# Side-chain swaps in a nanobody against RelE/StbE

The target was the mRNA interferase RelE/StbE from Alicyclobacillus.

Target sequence: MSDLIERLNQTLSEYGVEVRFSRRANQDFKSYGKGEKINILAMLTLQAKKGPLLKPDGNGTPLHKELAGFAKIKHKDLSLRIVYRPRQNNGRVIMEVIAIGPRDKDEVYRMAVRRLIEFFGEMDK

Starting nanobody, numbered sequentially along the chain: QVQLVESGGGLVQAGGSLRLSCTASGYSLIVIVMAWYRQAPGKERELVAAISSAGNIKYADSVKGRFTISRDNTKNTVSLQMDSLKPEDTAVYYCNAIVFPRGRGYNGEFWGQGTQVTVSS

Predicted structure:
Amino acid sequence: MSDLIERLNQTLSEYGVEVRFSRRANQDFKSYGKGEKINILAMLTLQAKKGPLLKPDGNGTPLHKELAGFAKIKHKDLSLRIVYRPRQNNGRVIMEVIAIGPRDKDEVYRMAVRRLIEFFGEMDK
Amino acid sequence: QVQLVESGGGLVQAGGSLRLSCTASGYSLIVIVMAWYRQAPGKERELVAAISSAGNIKYADSVKGRFTISRDNTKNTVSLQMDSLKPEDTAVYYCNAIVFPRGRGYNGEFWGQGTQVTVSS
Repeated sequence: MSDLIERLNQTLSEYGVEVRFSRRANQDFKSYGKGEKINILAMLTLQAKKGPLLKPDGNGTPLHKELAGFAKIKHKDLSLRIVYRPRQNNGRVIMEVIAIGPRDKDEVYRMAVRRLIEFFGEMDK
Repeated sequence: QVQLVESGGGLVQAGGSLRLSCTASGYSLIVIVMAWYRQAPGKERELVAAISSAGNIKYADSVKGRFTISRDNTKNTVSLQMDSLKPEDTAVYYCNAIVFPRGRGYNGEFWGQGTQVTVSS
């Protein structure tokens, strides 16, 4: 986990939120340049402030079918999408990120679907 | 409440076959991933095979080519066809599922009680 994610989580602590990246999501994050990383962190921060639980419990836009239980984050001005699973633990919410990718042609959702087995084996141990 | 019910375990001679089945039951479920794990005495539990709702499949190297995992598209049932069984396959086999209770709550991980598979020489 990078220093950037640790600093993000220190900031998010006051909202009762923690962000965790799966191994594959961390690889996605590392593949982006500085400006894009800042945008990703800002998207995660905004979602955490709005309440990351799935609607109607929070503001997380739910996904369906193979990605039931996951939410998406998108931004009208950015070419990025983030897919995460919200989880409640001891009064806190954990945003477990499975994929970060481009907005075109639903690529990020296909990435997330391909990662499901690995993701749950990693996060639900 | 979600329950996983395994069946199909038993005693078989080396070279034989068994078919395990596991059904996830509960109110209005979406099953995301189903998997089989096994644990032999004195060893850690290990993944044997997994299948996602999208049909992606993963096998442990030790069972590739001998075991086949499949899912019934109309049911919350996963099967594990185990062919060319070896004494080394002797273990308790556990069904595992990641499910989303439709309209309520969040993804959850559930385990079956386990079924014994014994492969004799």

Every structure and binding outcome described here was predicted by computation, not measured.

## Candidate 1

This candidate combined I32W in CDR1 with A50F and I51M in CDR2. The binder's Ile32 had rested against target Leu116 and Phe120, while Ala50 met target Ile117 and Ile51 only grazed it. It ranked far worse than the starting nanobody, which remained the working design. No reliable binding arrangement emerged; the larger rings may have crowded the target's helix.

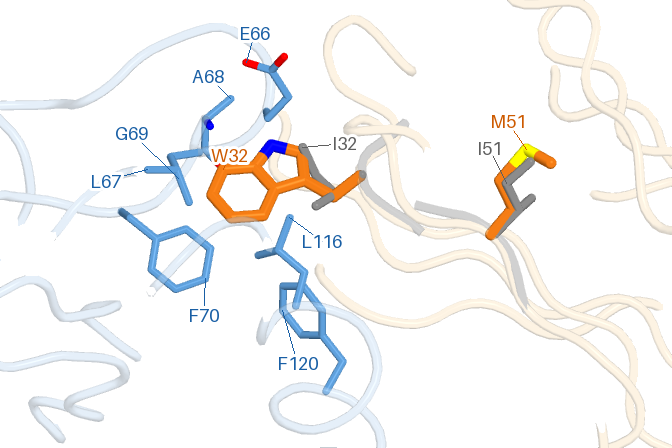
I32W and I51M, overlaid on the earlier pose near target Leu116 and Phe120, with old side chains gray, new ones orange and target residues blue. In every panel, a dashed line is a polar contact in that particular model; a bond that most other predictions lack is treated as absent in the text.

## Candidate 2

Y106T replaced a CDR3 tyrosine that lay against target Leu53, Leu54 and Pro86 and hydrogen-bonded to Asp57 and the Leu54 backbone. The swap was computed to be unfavorable and was dropped. Threonine made only a hydrogen bond to the Pro86 backbone, probably being too short to span the same patch.

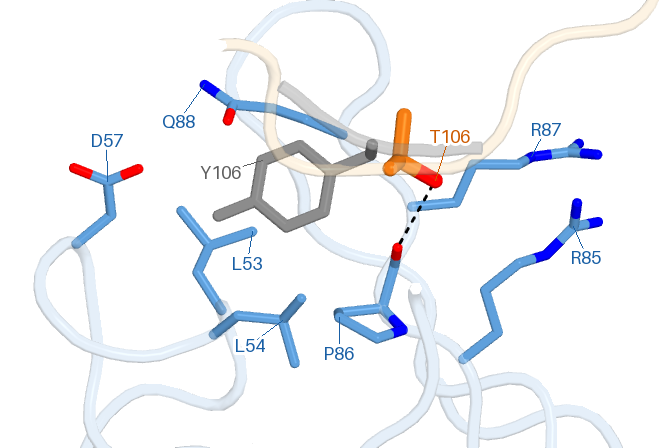
Y106T near target Leu53, Leu54, Asp57 and Pro86.

## Candidate 3

E109R reversed a charge in CDR3, where Glu109 had sat against the target's similarly negative Asp124. The candidate came out ahead in the prediction and became the working design. Arg109 formed a salt bridge with Asp124 and a hydrogen bond to the backbone of target Phe120, although binder Tyr106 left target Pro86. Turning repulsion into attraction likely explained the gain.

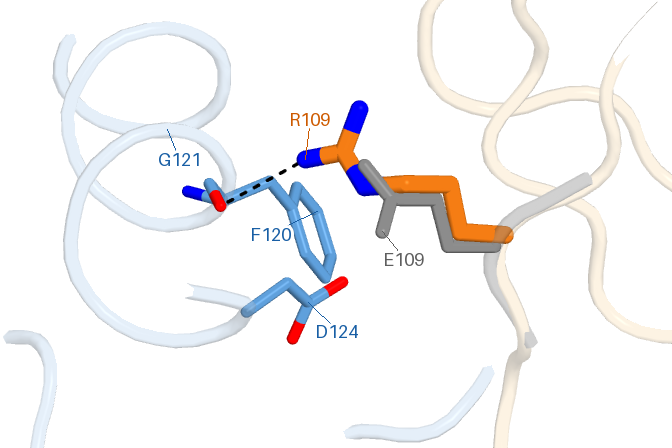
E109R beside target Phe120 and Asp124.

## Candidate 4

G105L added a side chain at a CDR3 glycine that had only brushed target Leu54. It ranked worse and was set aside. Leucine did settle against Leu54, so the contacts left the loss unexplained; the loop may have needed glycine's backbone freedom.

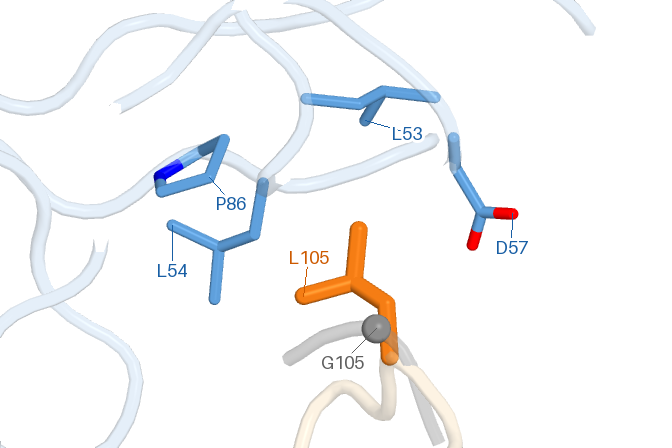
G105L near target Leu53 and Leu54.

## Candidate 5

S52K and I57L in CDR2 accompanied Y106F in CDR3. The binder's Ser52 had contacted target Ile117, Ile57 had skimmed it, and Tyr106 by now lay against target Arg87. Expected to be a far weaker binder, the candidate was discarded. It had no dependable pose to inspect, though a long, charged lysine plausibly fitted poorly beside Ile117.

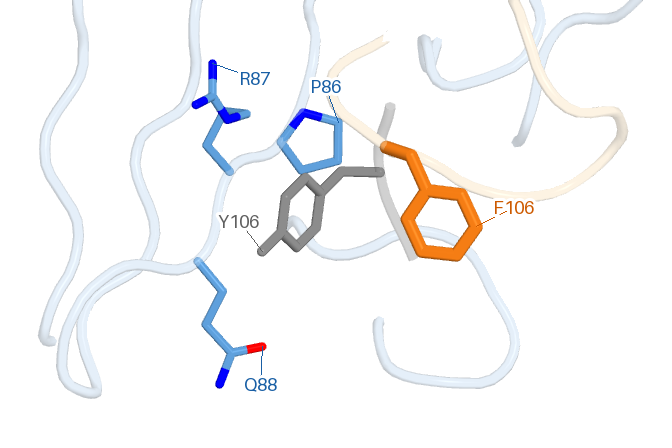
Y106F near target Pro86, Arg87 and Gln88.

## Candidate 6

I32L moved the branch point of a CDR1 side chain that was touching target Leu116. The ranking held about level, and the working design kept isoleucine. Leucine met target Glu66 and Phe120 instead, apparently an even trade.

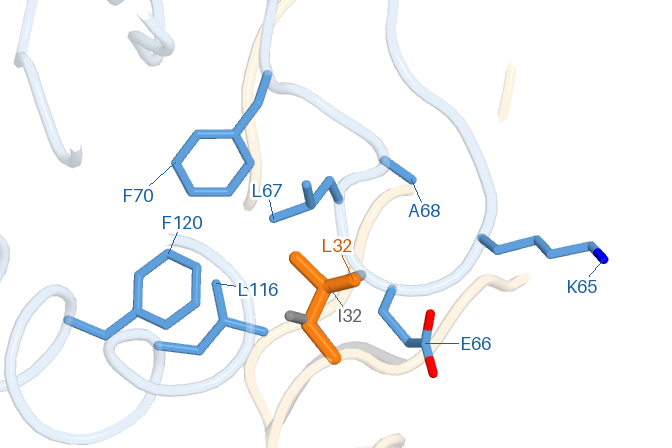
I32L among target Glu66, Leu116 and Phe120.

## Candidate 7

I32L returned, with R102P and N107H in CDR3. The binder's Ile32 had touched target Leu116, Arg102 had no lasting partner, and Asn107 leaned on target Phe120 while hydrogen-bonding to the Ala68 backbone. This combination ranked better, and all three swaps entered the working design.

Leu32 met Phe120, and Pro102 made no stable contact. His107 kept the Ala68 bond, hydrogen-bonded to target Arg85, and nestled among Gly69, Phe70, Arg85 and Phe120. A flat ring with polar nitrogens plausibly suited this mixed pocket, but its contribution was not isolated.

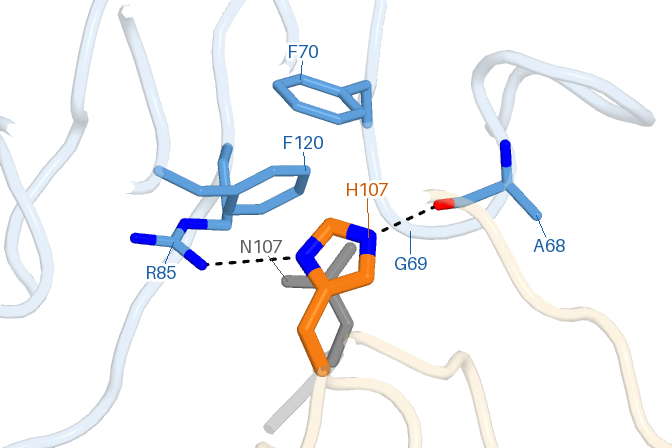
N107H among target Ala68, Gly69, Phe70, Arg85 and Phe120.

## Candidate 8

K58I in CDR2 joined I98A and H107I in CDR3. The binder's Lys58 had touched target Ile117, Ile98 had touched Phe120, and His107 had bonded to Ala68 and Arg85. The candidate fell behind in the prediction and was not kept. The new residues retained the nonpolar contacts, and binder Leu32 reached target Glu66, but Ile107 made neither hydrogen bond. That loss, or the smaller side chain at 98, may have been responsible.

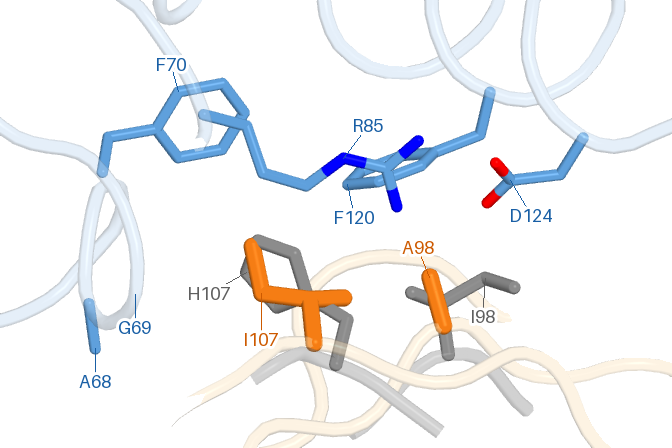
H107I and I98A near target Ala68, Arg85 and Phe120.

## Candidate 9

L32I, V33I and H107T came together. The binder's Leu32 had met target Phe120, Val33 had met Ile117 and Phe120, and His107 had occupied its pocket. A weaker binder was predicted, so the working design stood. Both isoleucines reached target Leu116. Thr107 held on to Arg85 and Phe120 but lost Ala68, Gly69 and Phe70, suggesting that it underfilled the pocket.

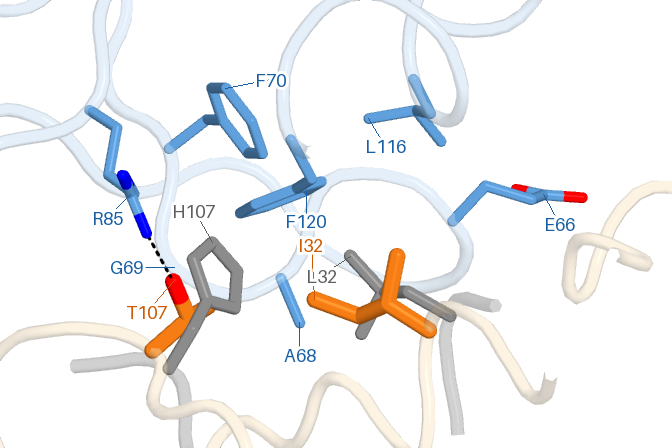
H107T and L32I near target Ala68, Arg85, Leu116 and Phe120.

## Candidate 10

S53D and I57K in CDR2 were combined with R109K. The binder's Ser53 and Ile57 had been at the fringes of target Glu66 and Ile117, respectively, and Arg109 had paired with Asp124. The set was computed to be strongly unfavorable and was rejected. Asp53 pressed a negative charge against Glu66, Lys57 stayed peripheral, and Lys109 touched Asp124 without a salt bridge. Both electrostatic changes probably hurt.

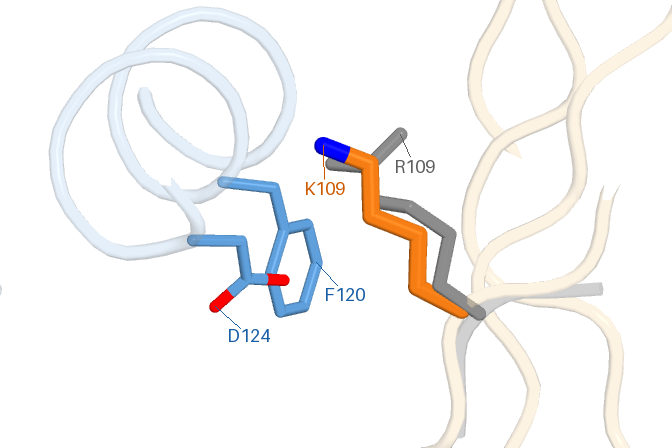
R109K beside target Phe120 and Asp124.

## Candidate 11

A54N enlarged a CDR2 alanine that had lightly touched target Glu66 and Val113. It came out behind in the prediction, and alanine stayed. Asparagine lay against Val113 with no hydrogen bond to the target, so the extra bulk perhaps cost more than the contact returned.

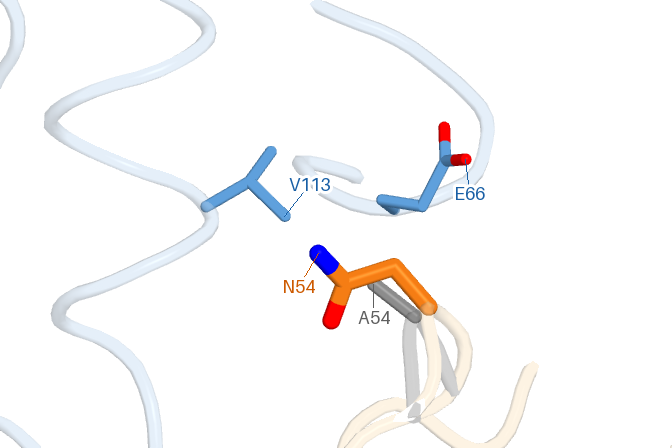
A54N near target Glu66 and Val113.

## Candidate 12

This candidate carried S52W, F100T and H107E. The binder's Ser52 had contacted target Ile117, Phe100 in CDR3 had covered Leu54, Ala68 and Gly69, and His107 had bonded to Ala68 and Arg85. It ranked far worse and went no further.

The pose shifted. Trp52 touched Ile117 and bonded to the target's Val113 backbone, Thr100 kept only Ala68, bonding to its backbone, and Glu107 left the pocket. New contacts, including a salt bridge from binder Arg104 to target Asp57, apparently could not offset these losses or the departure of binder Ala50 and Lys58 from Ile117.

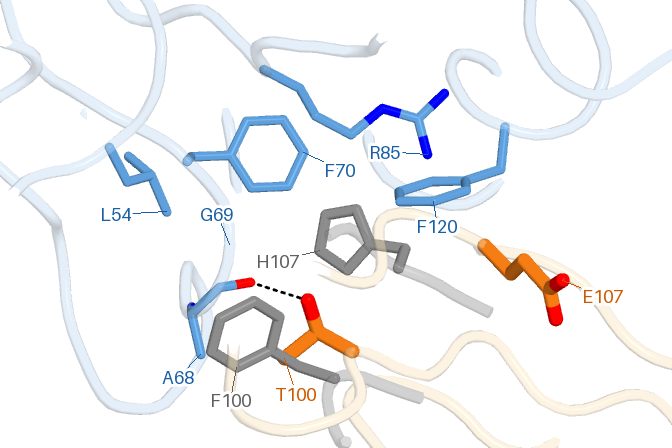
H107E and F100T near target Leu54, Ala68, Gly69 and Arg85.

## Candidate 13

I51L, A54V and I98V were all aliphatic swaps. The binder's Ile51 had grazed target Ile117, Ala54 had grazed Glu66 and Val113, and Ile98 had rested on Phe120. Together they were computed to be unfavorable, and none was retained. Val54 met its neighbors more fully while the other contacts persisted, leaving no clear cause. As with asparagine, added size at 54 may have been unwelcome.

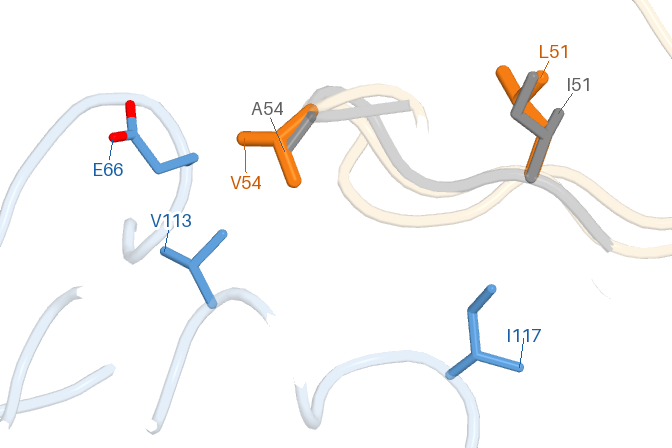
A54V and I51L near target Glu66, Val113 and Ile117.

## Candidate 14

P101L replaced a CDR3 proline that had no persistent contact with the target. The candidate was expected to be a stronger binder and became the working design. Leu101 found no steady partner either, although binder Leu32 gained target Glu66. The effect was presumably indirect, perhaps because removing proline's backbone constraint let the loop settle differently.

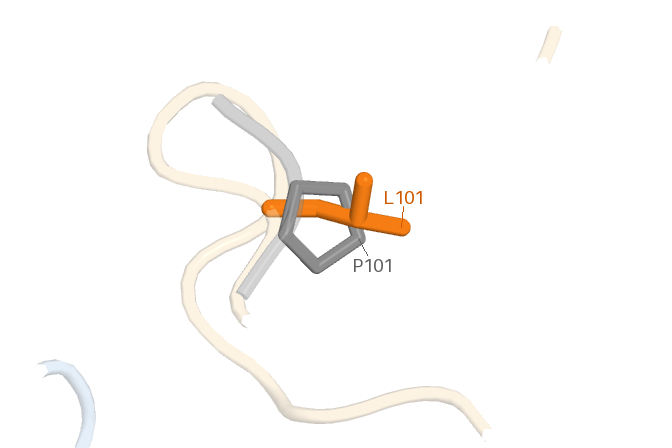
P101L, with no target residue close enough to be drawn.

## Candidate 15

I30E in CDR1 came with I57L and F100L. The binder's Ile30 had rested on target Ala68, Ile57 had skimmed Ile117, and Phe100 had covered Leu54, Ala68 and Gly69. The candidate ranked worse and was abandoned. Glu30 scarcely reached Ala68, Leu57 remained marginal, and Leu100 kept only Ala68. Binder Leu32 also lost Glu66, and Arg109 lost its salt bridge. Reduced nonpolar coverage may have loosened the wider interface.

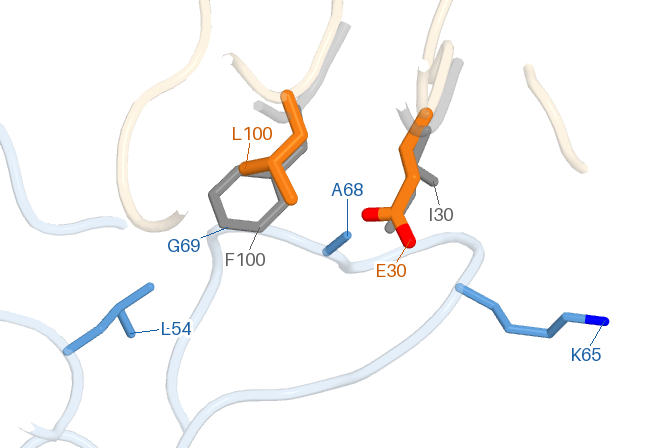
F100L and I30E near target Leu54, Ala68 and Gly69.

## Candidate 16

V33I lengthened the CDR1 valine that lay against target Ile117 and Phe120. The prediction was essentially unchanged, and valine was kept. Isoleucine added target Leu116 while binder Leu32 lost Glu66, changes that may have canceled out.

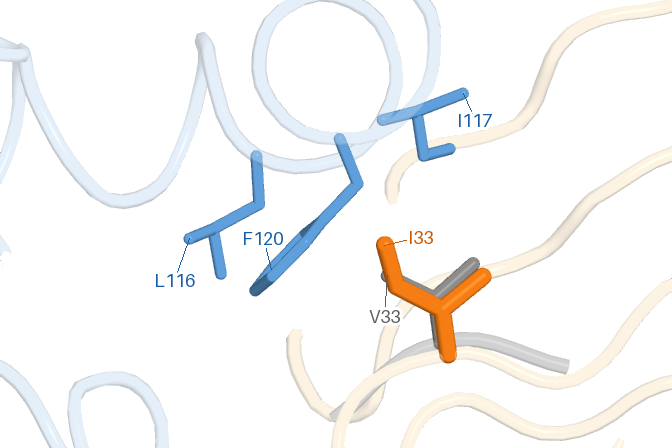
V33I against target Leu116, Ile117 and Phe120.

## Candidate 17

N56I altered a CDR2 asparagine at the edge of target Val113, Arg114 and Ile117. It ranked about the same and was not adopted. Isoleucine stayed equally peripheral, probably burying too little surface to matter.

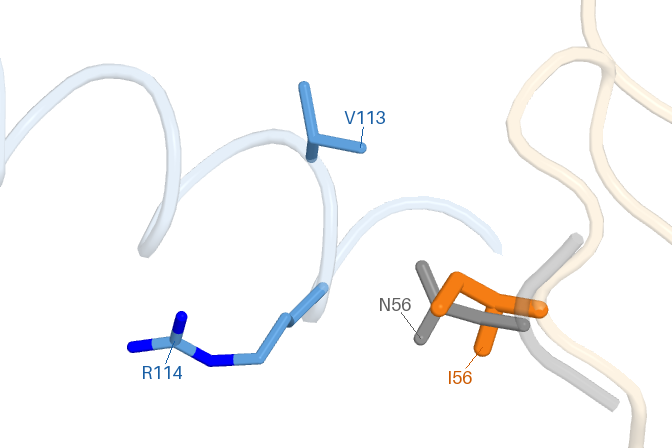
N56I near target Val113 and Arg114.

## The final design and what the target wants

Candidate 14 was the best overall, carrying I32L, P101L, R102P, N107H and E109R. It ranked far better than the start, with a confidently predicted interface.

Final sequence: QVQLVESGGGLVQAGGSLRLSCTASGYSLIVLVMAWYRQAPGKERELVAAISSAGNIKYADSVKGRFTISRDNTKNTVSLQMDSLKPEDTAVYYCNAIVFLPGRGYHGRFWGQGTQVTVSS

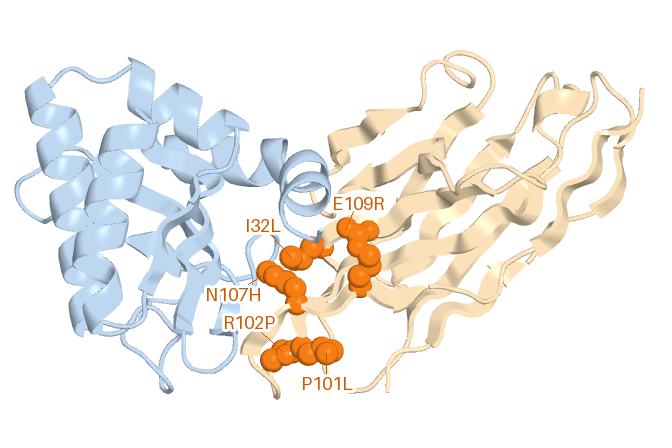
The final complex, with the target pale blue, the binder pale orange and side chains that differ from the start as orange spheres.

The predictions favored modest aliphatic side chains at binder positions 32, 33 and 98 against target Phe120, with Val33, Ala50, Ser52 and Lys58 surrounding target Ile117. Over the target's loop at Ala68, they favored nonpolar cover from binder Ile30 and the ring of Phe100. The preferred polar partners were histidine at 107, which filled its pocket while bonding to target Ala68 and Arg85, and arginine at 109, opposite target Asp124. Away from direct contact, leucine outranked proline at 101.

The predictions argued against acidic residues facing target Asp124 or Glu66, bulky replacements at binder positions 32, 50 and 52, and smaller side chains at 98 and 100, although most of this evidence came from combined swaps. Single swaps supported keeping the binder's Ala54, Gly105 and Tyr106; at 54 and 105, added contact did not mean stronger predicted binding.